The starting design was an antibody Fv directed at a C2 domain of rat extended synaptotagmin-1.

Target sequence: QVNSLIQTQKSSELAAALLSVYLERSEDLPLRKGTKPPSPYAILTVGETSHKTKTVSQTSAPIWEESASFLIRKPHAESLELQVRGEGTGTLGSISLPLSELLQEEQLCLDRWFALSG

Starting design: VH: QVQLQQSGPGLVKPSQTLSLTCAISGDSITTRYILWNWIRQSPSRGLEWLGRIYYRDSWRNDYALSVKSRITINPDTSKNQFSLQLNSVTPEDTAVYYCARFQIPQKDAFDIWGQGTLVTVSS VL: DIQMTQSPSSLSASVGDRVTITCRASQTVDYFLAWYQQKPGKAPKLLIYAAFILESGVPSRFSGSGSGTDFTLTISSLQPEDFATYYCQQSYSGYTFGQGTKVEIK

Predicted complex (target, then binder):
Amino acid sequence: QVNSLIQTQKSSELAAALLSVYLERSEDLPLRKGTKPPSPYAILTVGETSHKTKTVSQTSAPIWEESASFLIRKPHAESLELQVRGEGTGTLGSISLPLSELLQEEQLCLDRWFALSG
Amino acid sequence: QVQLQQSGPGLVKPSQTLSLTCAISGDSITTRYILWNWIRQSPSRGLEWLGRIYYRDSWRNDYALSVKSRITINPDTSKNQFSLQLNSVTPEDTAVYYCARFQIPQKDAFDIWGQGTLVTVSS
Amino acid sequence: DIQMTQSPSSLSASVGDRVTITCRASQTVDYFLAWYQQKPGKAPKLLIYAAFILESGVPSRFSGSGSGTDFTLTISSLQPEDFATYYCQQSYSGYTFGQGTKVEIK
């Protein structure tokens, strides 16, 4: 699971939206070989633009507290991709969030734990 | 409507401790995604961030490297206030001190400021 | 630290003029850039955040543009109340402010 605050704000002058993402932390990440904690980092991606967090050594519950922003021109057609990886071990989990889901929120904001698949 | 009201003495002698308080109304000091800051302004250094405090599962602080050895920021949840203490002051610490609210990730900016307190460090 | 450099340091302009102030970061700050207005004896007031988004209550004659390292604050038609000092500030890594641009009425 990943705890994140995701918001969008529009600018009429640019005909675009700014997607703001705060990635706080994760919990219950898979252990290596069933017993060793990973060294996790996250990659946030929208289209061709990505943000990579710092790596937190040897934990299944990393705390990142990092912000990223993305300029969005087609919010009804784009998704925020979040991938959690272990340094030297590959993908630990992922989620894809269609931005259309965010646009359906009254405050244009999602603040929750997101389940990772994978 | 959120307002920040500062208090504290405006004259401090060299080597003593500068001490200011910022009272918050219209918001809670523990509001998630709000960071509470101290910033100062002087002719020689301009606007200079000093440090912040915020609540997650516990209180967390970050301090500017230039003052890290001398600065403390404490919360007072019962009074909805936070403080600044700067030890061992010199005349170079003379400045107008501001408390300010920083909102993540919506703005990533200081959107509410206290009124400012001129603190003069002089014999 | 990321250094923020404003240009010009001061300028004189007449009411109705278009005023442009620039801010350059020593390394990328993406969209983590804010603009503030400060009048003598007062605290800074947020004008623009995220490089281009107007703070609520700020007149539409103010606009911001840029990303990465080069940013511009524009006042499309200068008014008497815009006589102030303007600061940029980055929040990508730490918080650092530009040195200010004083706008004076000619």

Binder residues carry H: for the heavy chain or L: for the light chain, and target residues have no prefix. Numbering runs sequentially along each chain and follows no antibody scheme. All structures and binding effects described here were predicted by computation, not measured.

The Fv lay across the target's β-strands. In the heavy chain, H:Arg32, H:Asp57 and H:Arg60 formed salt bridges with Glu24, Arg25 and Glu65, respectively. CDR-H3 rested on Leu5, Gln7, Ser20 and Tyr22, while the light chain covered a neighbouring stretch that included Gln9, Leu14, Leu18 and Leu71. Each round altered the running best and was judged against it.

## Round 1: H:Asp108

Swapping H:Asp108 to Asn in CDR-H3 is expected to enhance affinity. Both side chains only grazed Ser67, so the contacts did not explain the gain. Removing a negative charge may have helped near a target face bearing several acidic residues. The variant became the running best.

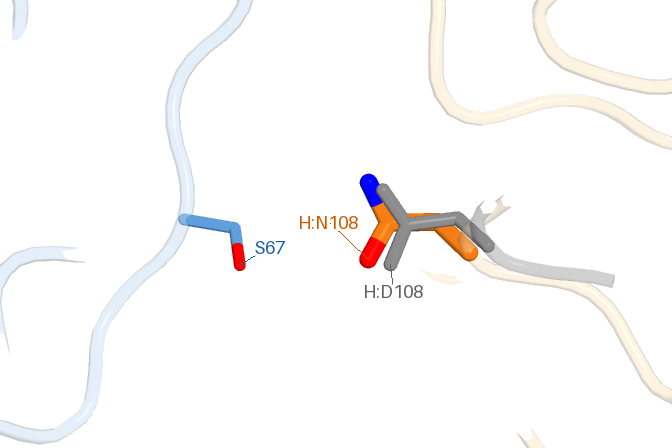
H:Asp108 to Asn beside Ser67, with the old side chain in gray, the new one in orange and target residues in blue. The close-ups each come from a single predicted structure, whose polar contacts are dashed; some don't hold up in repeat predictions, and the text doesn't count them.

## Round 2: H:Tyr33 and L:Phe32

H:Tyr33 to Asn in CDR-H1 and L:Phe32 to Gln in CDR-L1 are together expected to enhance affinity. The tyrosine had lain against Leu5, Tyr22 and Asp111, hydrogen bonding to the last, whereas asparagine merely brushed Leu5. The glutamine kept phenylalanine's contact with Ser67 and Ala68 and added hydrogen bonds to the backbone of Ala68 and Ser69, something a phenyl ring cannot do.

Neighbours shifted too. H:Arg32 exchanged Glu24 for Asp111, H:Arg56 moved its hydrogen bond from Tyr22 to Asn3, and H:Tyr54 bonded to Tyr22, which H:Pro105 left. Neither swap could be credited alone, and both were carried forward.

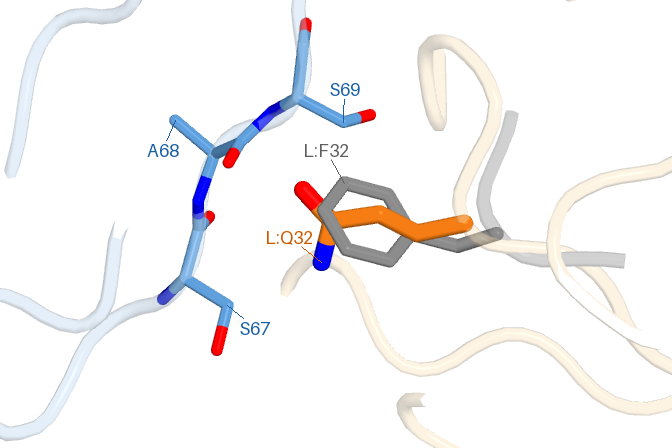
L:Phe32 to Gln, shown with Ser67, Ala68 and Ser69.

## Round 3: H:Tyr54

With H:Tyr54 to Lys in CDR-H2, affinity is expected to rise. Tyrosine had hydrogen bonded to Tyr22 and Glu65. Lysine formed salt bridges with Glu24 and Glu65 and laid its chain along Glu65, so a flexible cation probably suited this acidic patch better than a neutral ring. Meanwhile, L:Gln32 shifted its backbone bonding from Ala68 and Ser69 to Ser67. The lysine joined the running best.

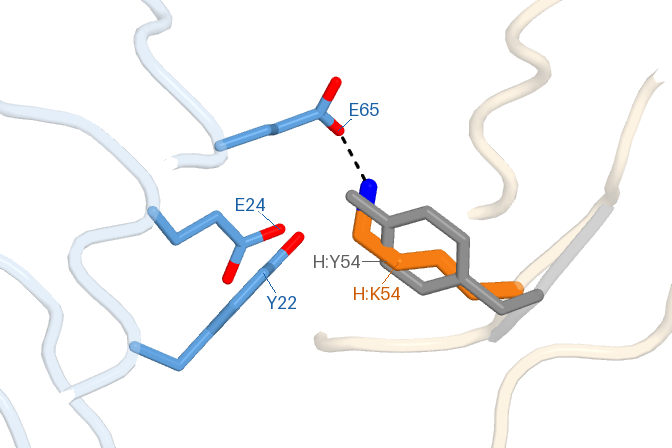
H:Tyr54 to Lys, shown with Tyr22, Glu24 and Glu65.

## Round 4: L:Asp30

Changing L:Asp30 to Tyr in CDR-L1 is expected to leave affinity about the same. Aspartate had only skimmed His51 and Ser69, and the larger ring settled against His51. However, hydrogen bonds from L:Tyr92 to His51, L:Gln32 to Ser67 and the H:Gln106 backbone to Gln9 disappeared, perhaps cancelling the benefit. Aspartate stayed.

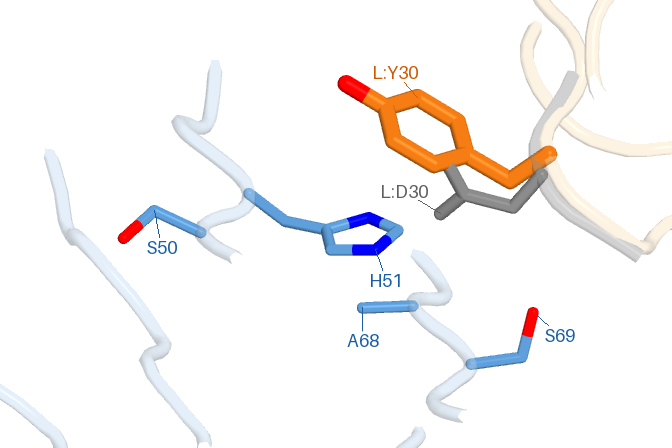
L:Asp30 to Tyr, shown with Ser50, His51, Ala68 and Ser69.

## Round 5: H:Lys54

The swap of H:Lys54 to Arg is expected to reduce affinity. Arginine preserved the salt bridges with Glu24 and Glu65 but lacked lysine's close packing against Glu65. Charge alone was apparently not enough, and the broad guanidinium group may have fitted less well than a slim amine. Lysine was retained.

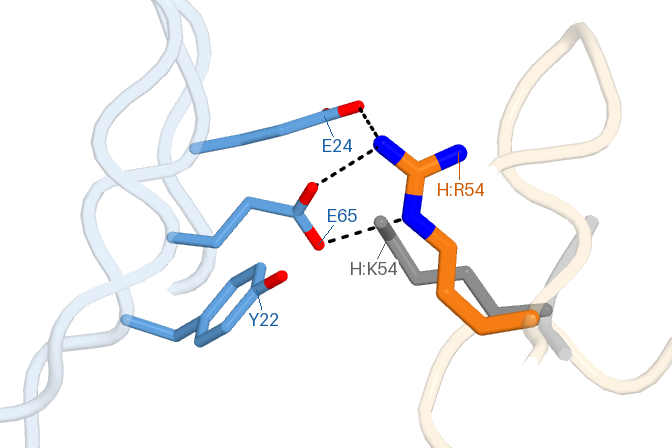
H:Lys54 to Arg, shown with Tyr22, Glu24 and Glu65.

## Round 6: H:Arg52

Little change in affinity is expected from H:Arg52 to Lys in CDR-H2. Arginine had formed a salt bridge with Glu65, which the shorter lysine scarcely reached. That bridge seemed to add little, possibly because H:Lys54 already paired with the same glutamate. The running best kept arginine.

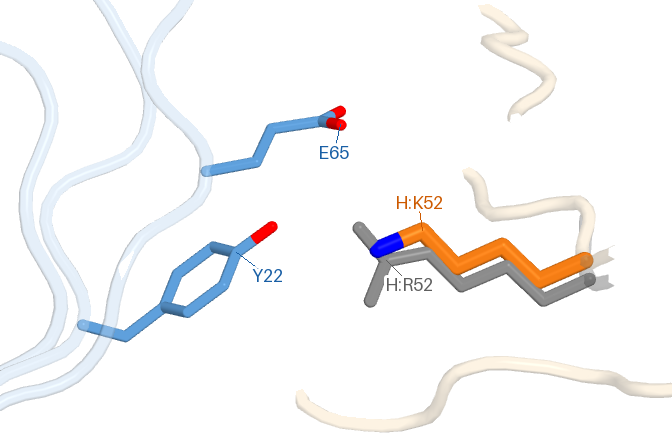
H:Arg52 to Lys, shown with Tyr22 and Glu65.

## Round 7: L:Tyr31 and L:Gln32

Combining L:Tyr31 to Asp with L:Gln32 to Met in CDR-L1 is expected to reduce affinity sharply. The variant could not be placed reliably on the target, so its contacts were unknown. In the running best, the tyrosine covered Leu18, Ser69 and Leu71, and the glutamine bonded to the Ser67 backbone. Aspartate would be a poor partner for leucines, and methionine lacks an amide to donate that bond. Either could have mattered, and neither swap was kept.

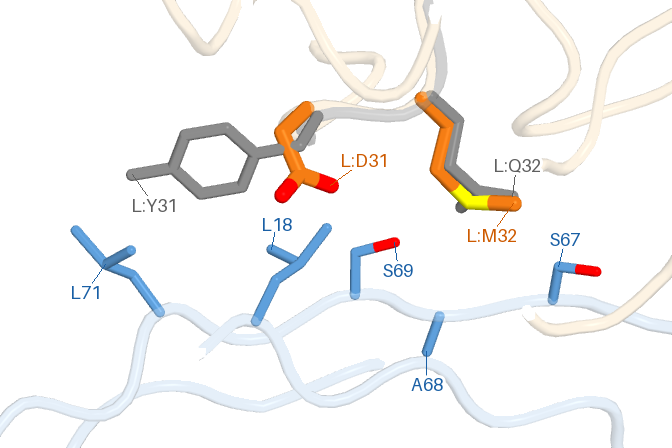
L:Tyr31 to Asp and L:Gln32 to Met, with the variant laid onto the earlier design's pose beside Leu18, Ser67, Ala68, Ser69 and Leu71.

## Round 8: H:Gln103 and H:Ile104

In CDR-H3, H:Gln103 to Leu together with H:Ile104 to Phe is expected to lower affinity greatly. Position 103 made no lasting target contact with either side chain, and phenylalanine leaned on Tyr22 as isoleucine had.

The differences lay elsewhere. The salt bridges from H:Arg52 to Glu65 and H:Lys54 to Glu24 vanished, as did H:Arg60's contact with Ile63, although CDR-H1 and L:Asp30 gained contacts. The altered loop may have disturbed the seating of CDR-H2, but the responsible swap could not be identified. Both were dropped.

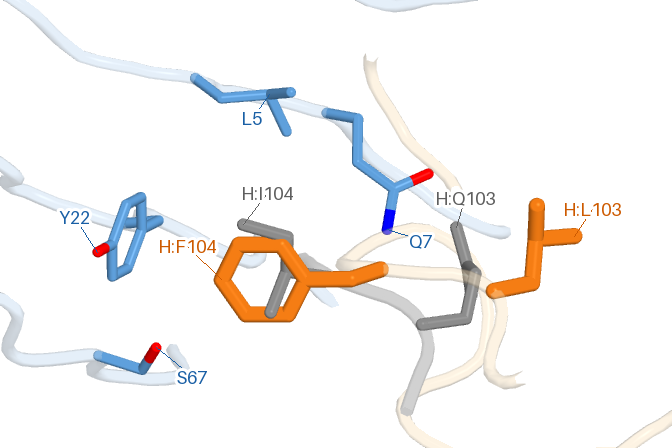
H:Gln103 to Leu and H:Ile104 to Phe, shown with Leu5, Gln7, Tyr22 and Ser67.

## Round 9: H:Arg56

Reduced affinity is expected for H:Arg56 to Lys in CDR-H2. Lysine kept the hydrogen bond to Asn3 and the salt bridges with Glu24 and Asp111, but not arginine's packing against Glu24. H:Asn33 moved against Leu5, while H:Asp57 lost its bridge to Arg25 and L:Gln32 its bond to Ser67. Arginine's longer reach and flat end probably fitted this site better, the reverse of the preference at position 54. Arginine remained.

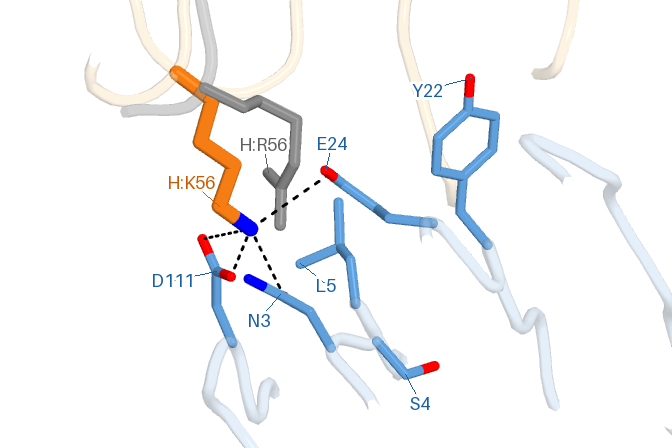
H:Arg56 to Lys, shown with Asn3, Ser4, Leu5, Tyr22, Glu24 and Asp111.

## Round 10: L:Ile53

Swapping L:Ile53 to Thr in CDR-L2 is expected to make little difference to affinity. Isoleucine had rested on Gln9, and the smaller threonine made only glancing contact. Gln9 also lost its hydrogen bonds with L:Tyr49 and the H:Gln106 backbone, suggesting some tolerance in this region. The swap was not adopted.

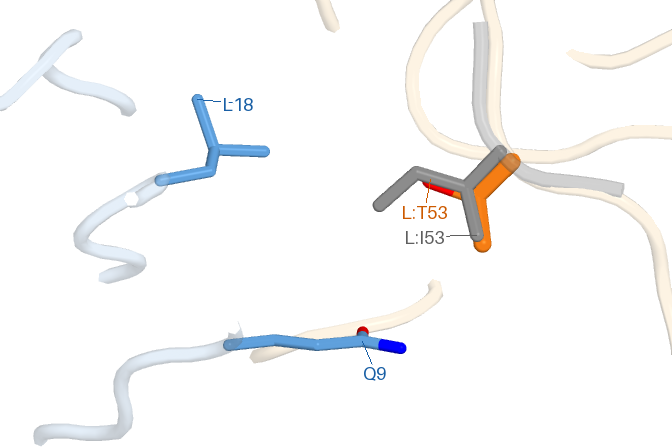
L:Ile53 to Thr, shown with Gln9 and Leu18.

## Round 11: L:Tyr49

The framework swap L:Tyr49 to Arg is expected to reduce affinity. Both residues hydrogen bonded to Gln9, so the contacts offered no explanation. The ring may have supported nearby loops, or the new charge may have lacked a partner. Tyrosine stayed.

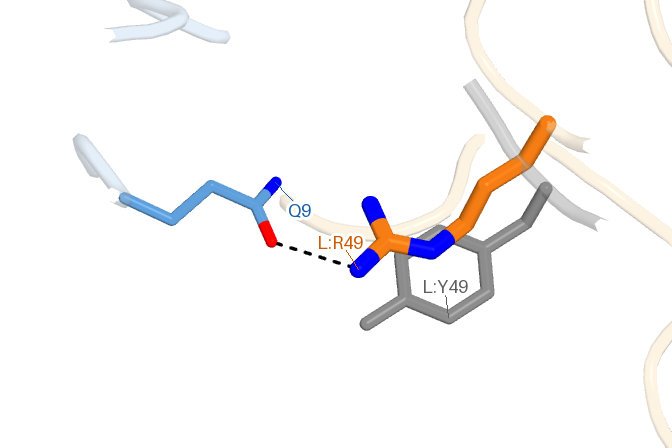
L:Tyr49 to Arg, shown with Gln9.

## Round 12: H:Pro105

A large drop in affinity is expected from H:Pro105 to Glu in CDR-H3. Proline had nestled against Leu5, Gln7 and Ser20, and glutamate retained only Leu5 and Gln7. The light chain also slipped: L:Tyr31 left Leu18, L:Phe52 left Ser11, and L:Gln32 packed against Ala68 in place of Ser67. Proline probably both stiffened the loop and filled an uncharged site where a carboxylate would be costly to bury. It was retained.

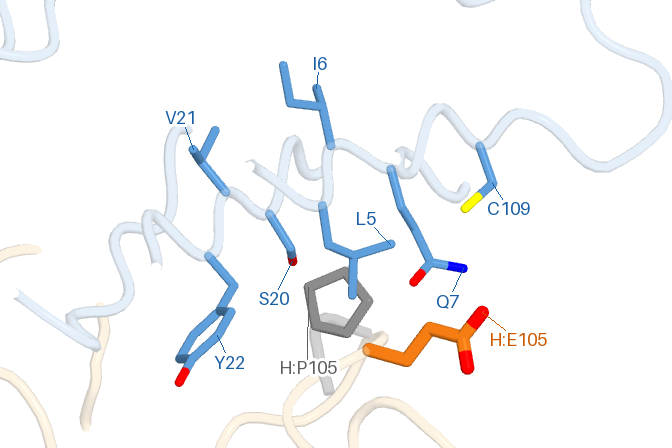
H:Pro105 to Glu, shown with target residues including Leu5, Gln7, Ser20 and Tyr22.

## Round 13: H:Arg52

After H:Arg52 to Pro, affinity is expected to stay roughly level. Proline gave up the Glu65 salt bridge and made no persistent target contact, while L:Gln32 gained a hydrogen bond to the Ala68 backbone. As in round 6, the bridge appeared dispensable. The running best was unchanged.

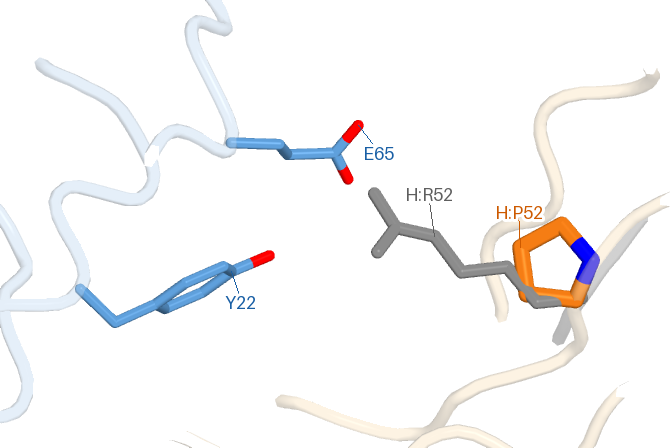
H:Arg52 to Pro, shown with Tyr22 and Glu65.

## Round 14: H:Pro105 and L:Tyr31

Pairing H:Pro105 to Gly with L:Tyr31 to Glu is expected to reduce affinity greatly. Glycine made a backbone hydrogen bond to Ser20 but surrendered proline's packing on Leu5, Gln7 and Ser20. Glutamate lost tyrosine's hold on Leu18 and Leu71 and hardly met Ser69. H:Arg56 gained contact with Tyr22, but hydrogen bonds from H:Gln106 to Gln9 and L:Gln32 to Ser67 were lost. Poorer nonpolar coverage was a plausible cause, though the swaps could not be separated. Neither was kept.

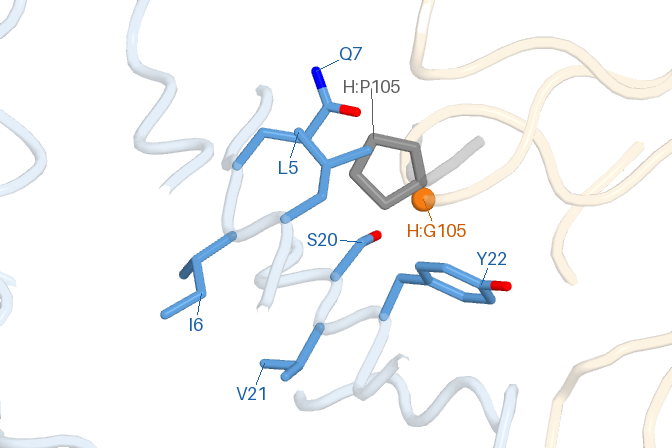
H:Pro105 to Gly, shown with Leu5, Ile6, Gln7, Ser20, Val21 and Tyr22.

## What the target wants

The best design overall came from round 3 and carried H:Tyr33 to Asn, H:Tyr54 to Lys, H:Asp108 to Asn and L:Phe32 to Gln. Its interface was modelled with confidence, and it is expected to bind much more tightly than the starting design.

Final design: VH: QVQLQQSGPGLVKPSQTLSLTCAISGDSITTRNILWNWIRQSPSRGLEWLGRIKYRDSWRNDYALSVKSRITINPDTSKNQFSLQLNSVTPEDTAVYYCARFQIPQKNAFDIWGQGTLVTVSS VL: DIQMTQSPSSLSASVGDRVTITCRASQTVDYQLAWYQQKPGKAPKLLIYAAFILESGVPSRFSGSGSGTDFTLTISSLQPEDFATYYCQQSYSGYTFGQGTKVEIK

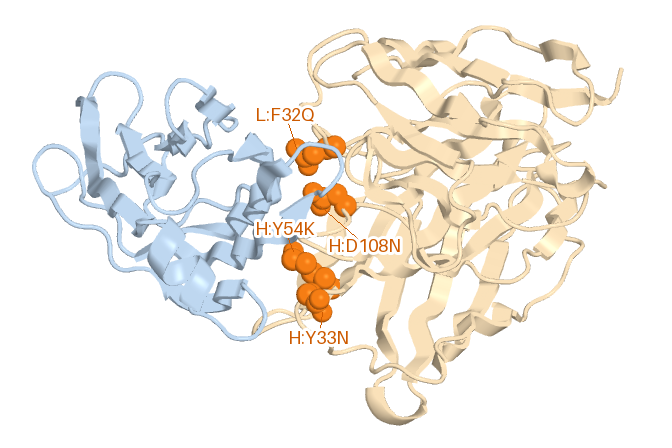
The whole final complex, with the target in pale blue, the binder in pale orange and side chains that differ from the start as orange spheres.

The predictions favor positive side chains facing Glu24, Glu65 and Asp111, with shape mattering as well as charge: lysine at H:54 and arginine at H:56. They favor compact, nonpolar proline at H:105 against Leu5, Gln7 and Ser20, tyrosine at L:49, and asparagine over aspartate at H:108. Paired swaps gave less direct support for tyrosine at L:31 over Leu18 and Leu71, glutamine at L:32 near the Ser67 backbone, asparagine at H:33, and the original H:Gln103 and H:Ile104.

H:52, L:30 and L:53 tolerated the swaps tried, without predicted gain. The predictions argue against interchanging lysine and arginine at H:54 or H:56, placing arginine at L:49, or placing glutamate at H:105. Acidic residues at L:31 also looked unfavorable, although they were only tested alongside another swap.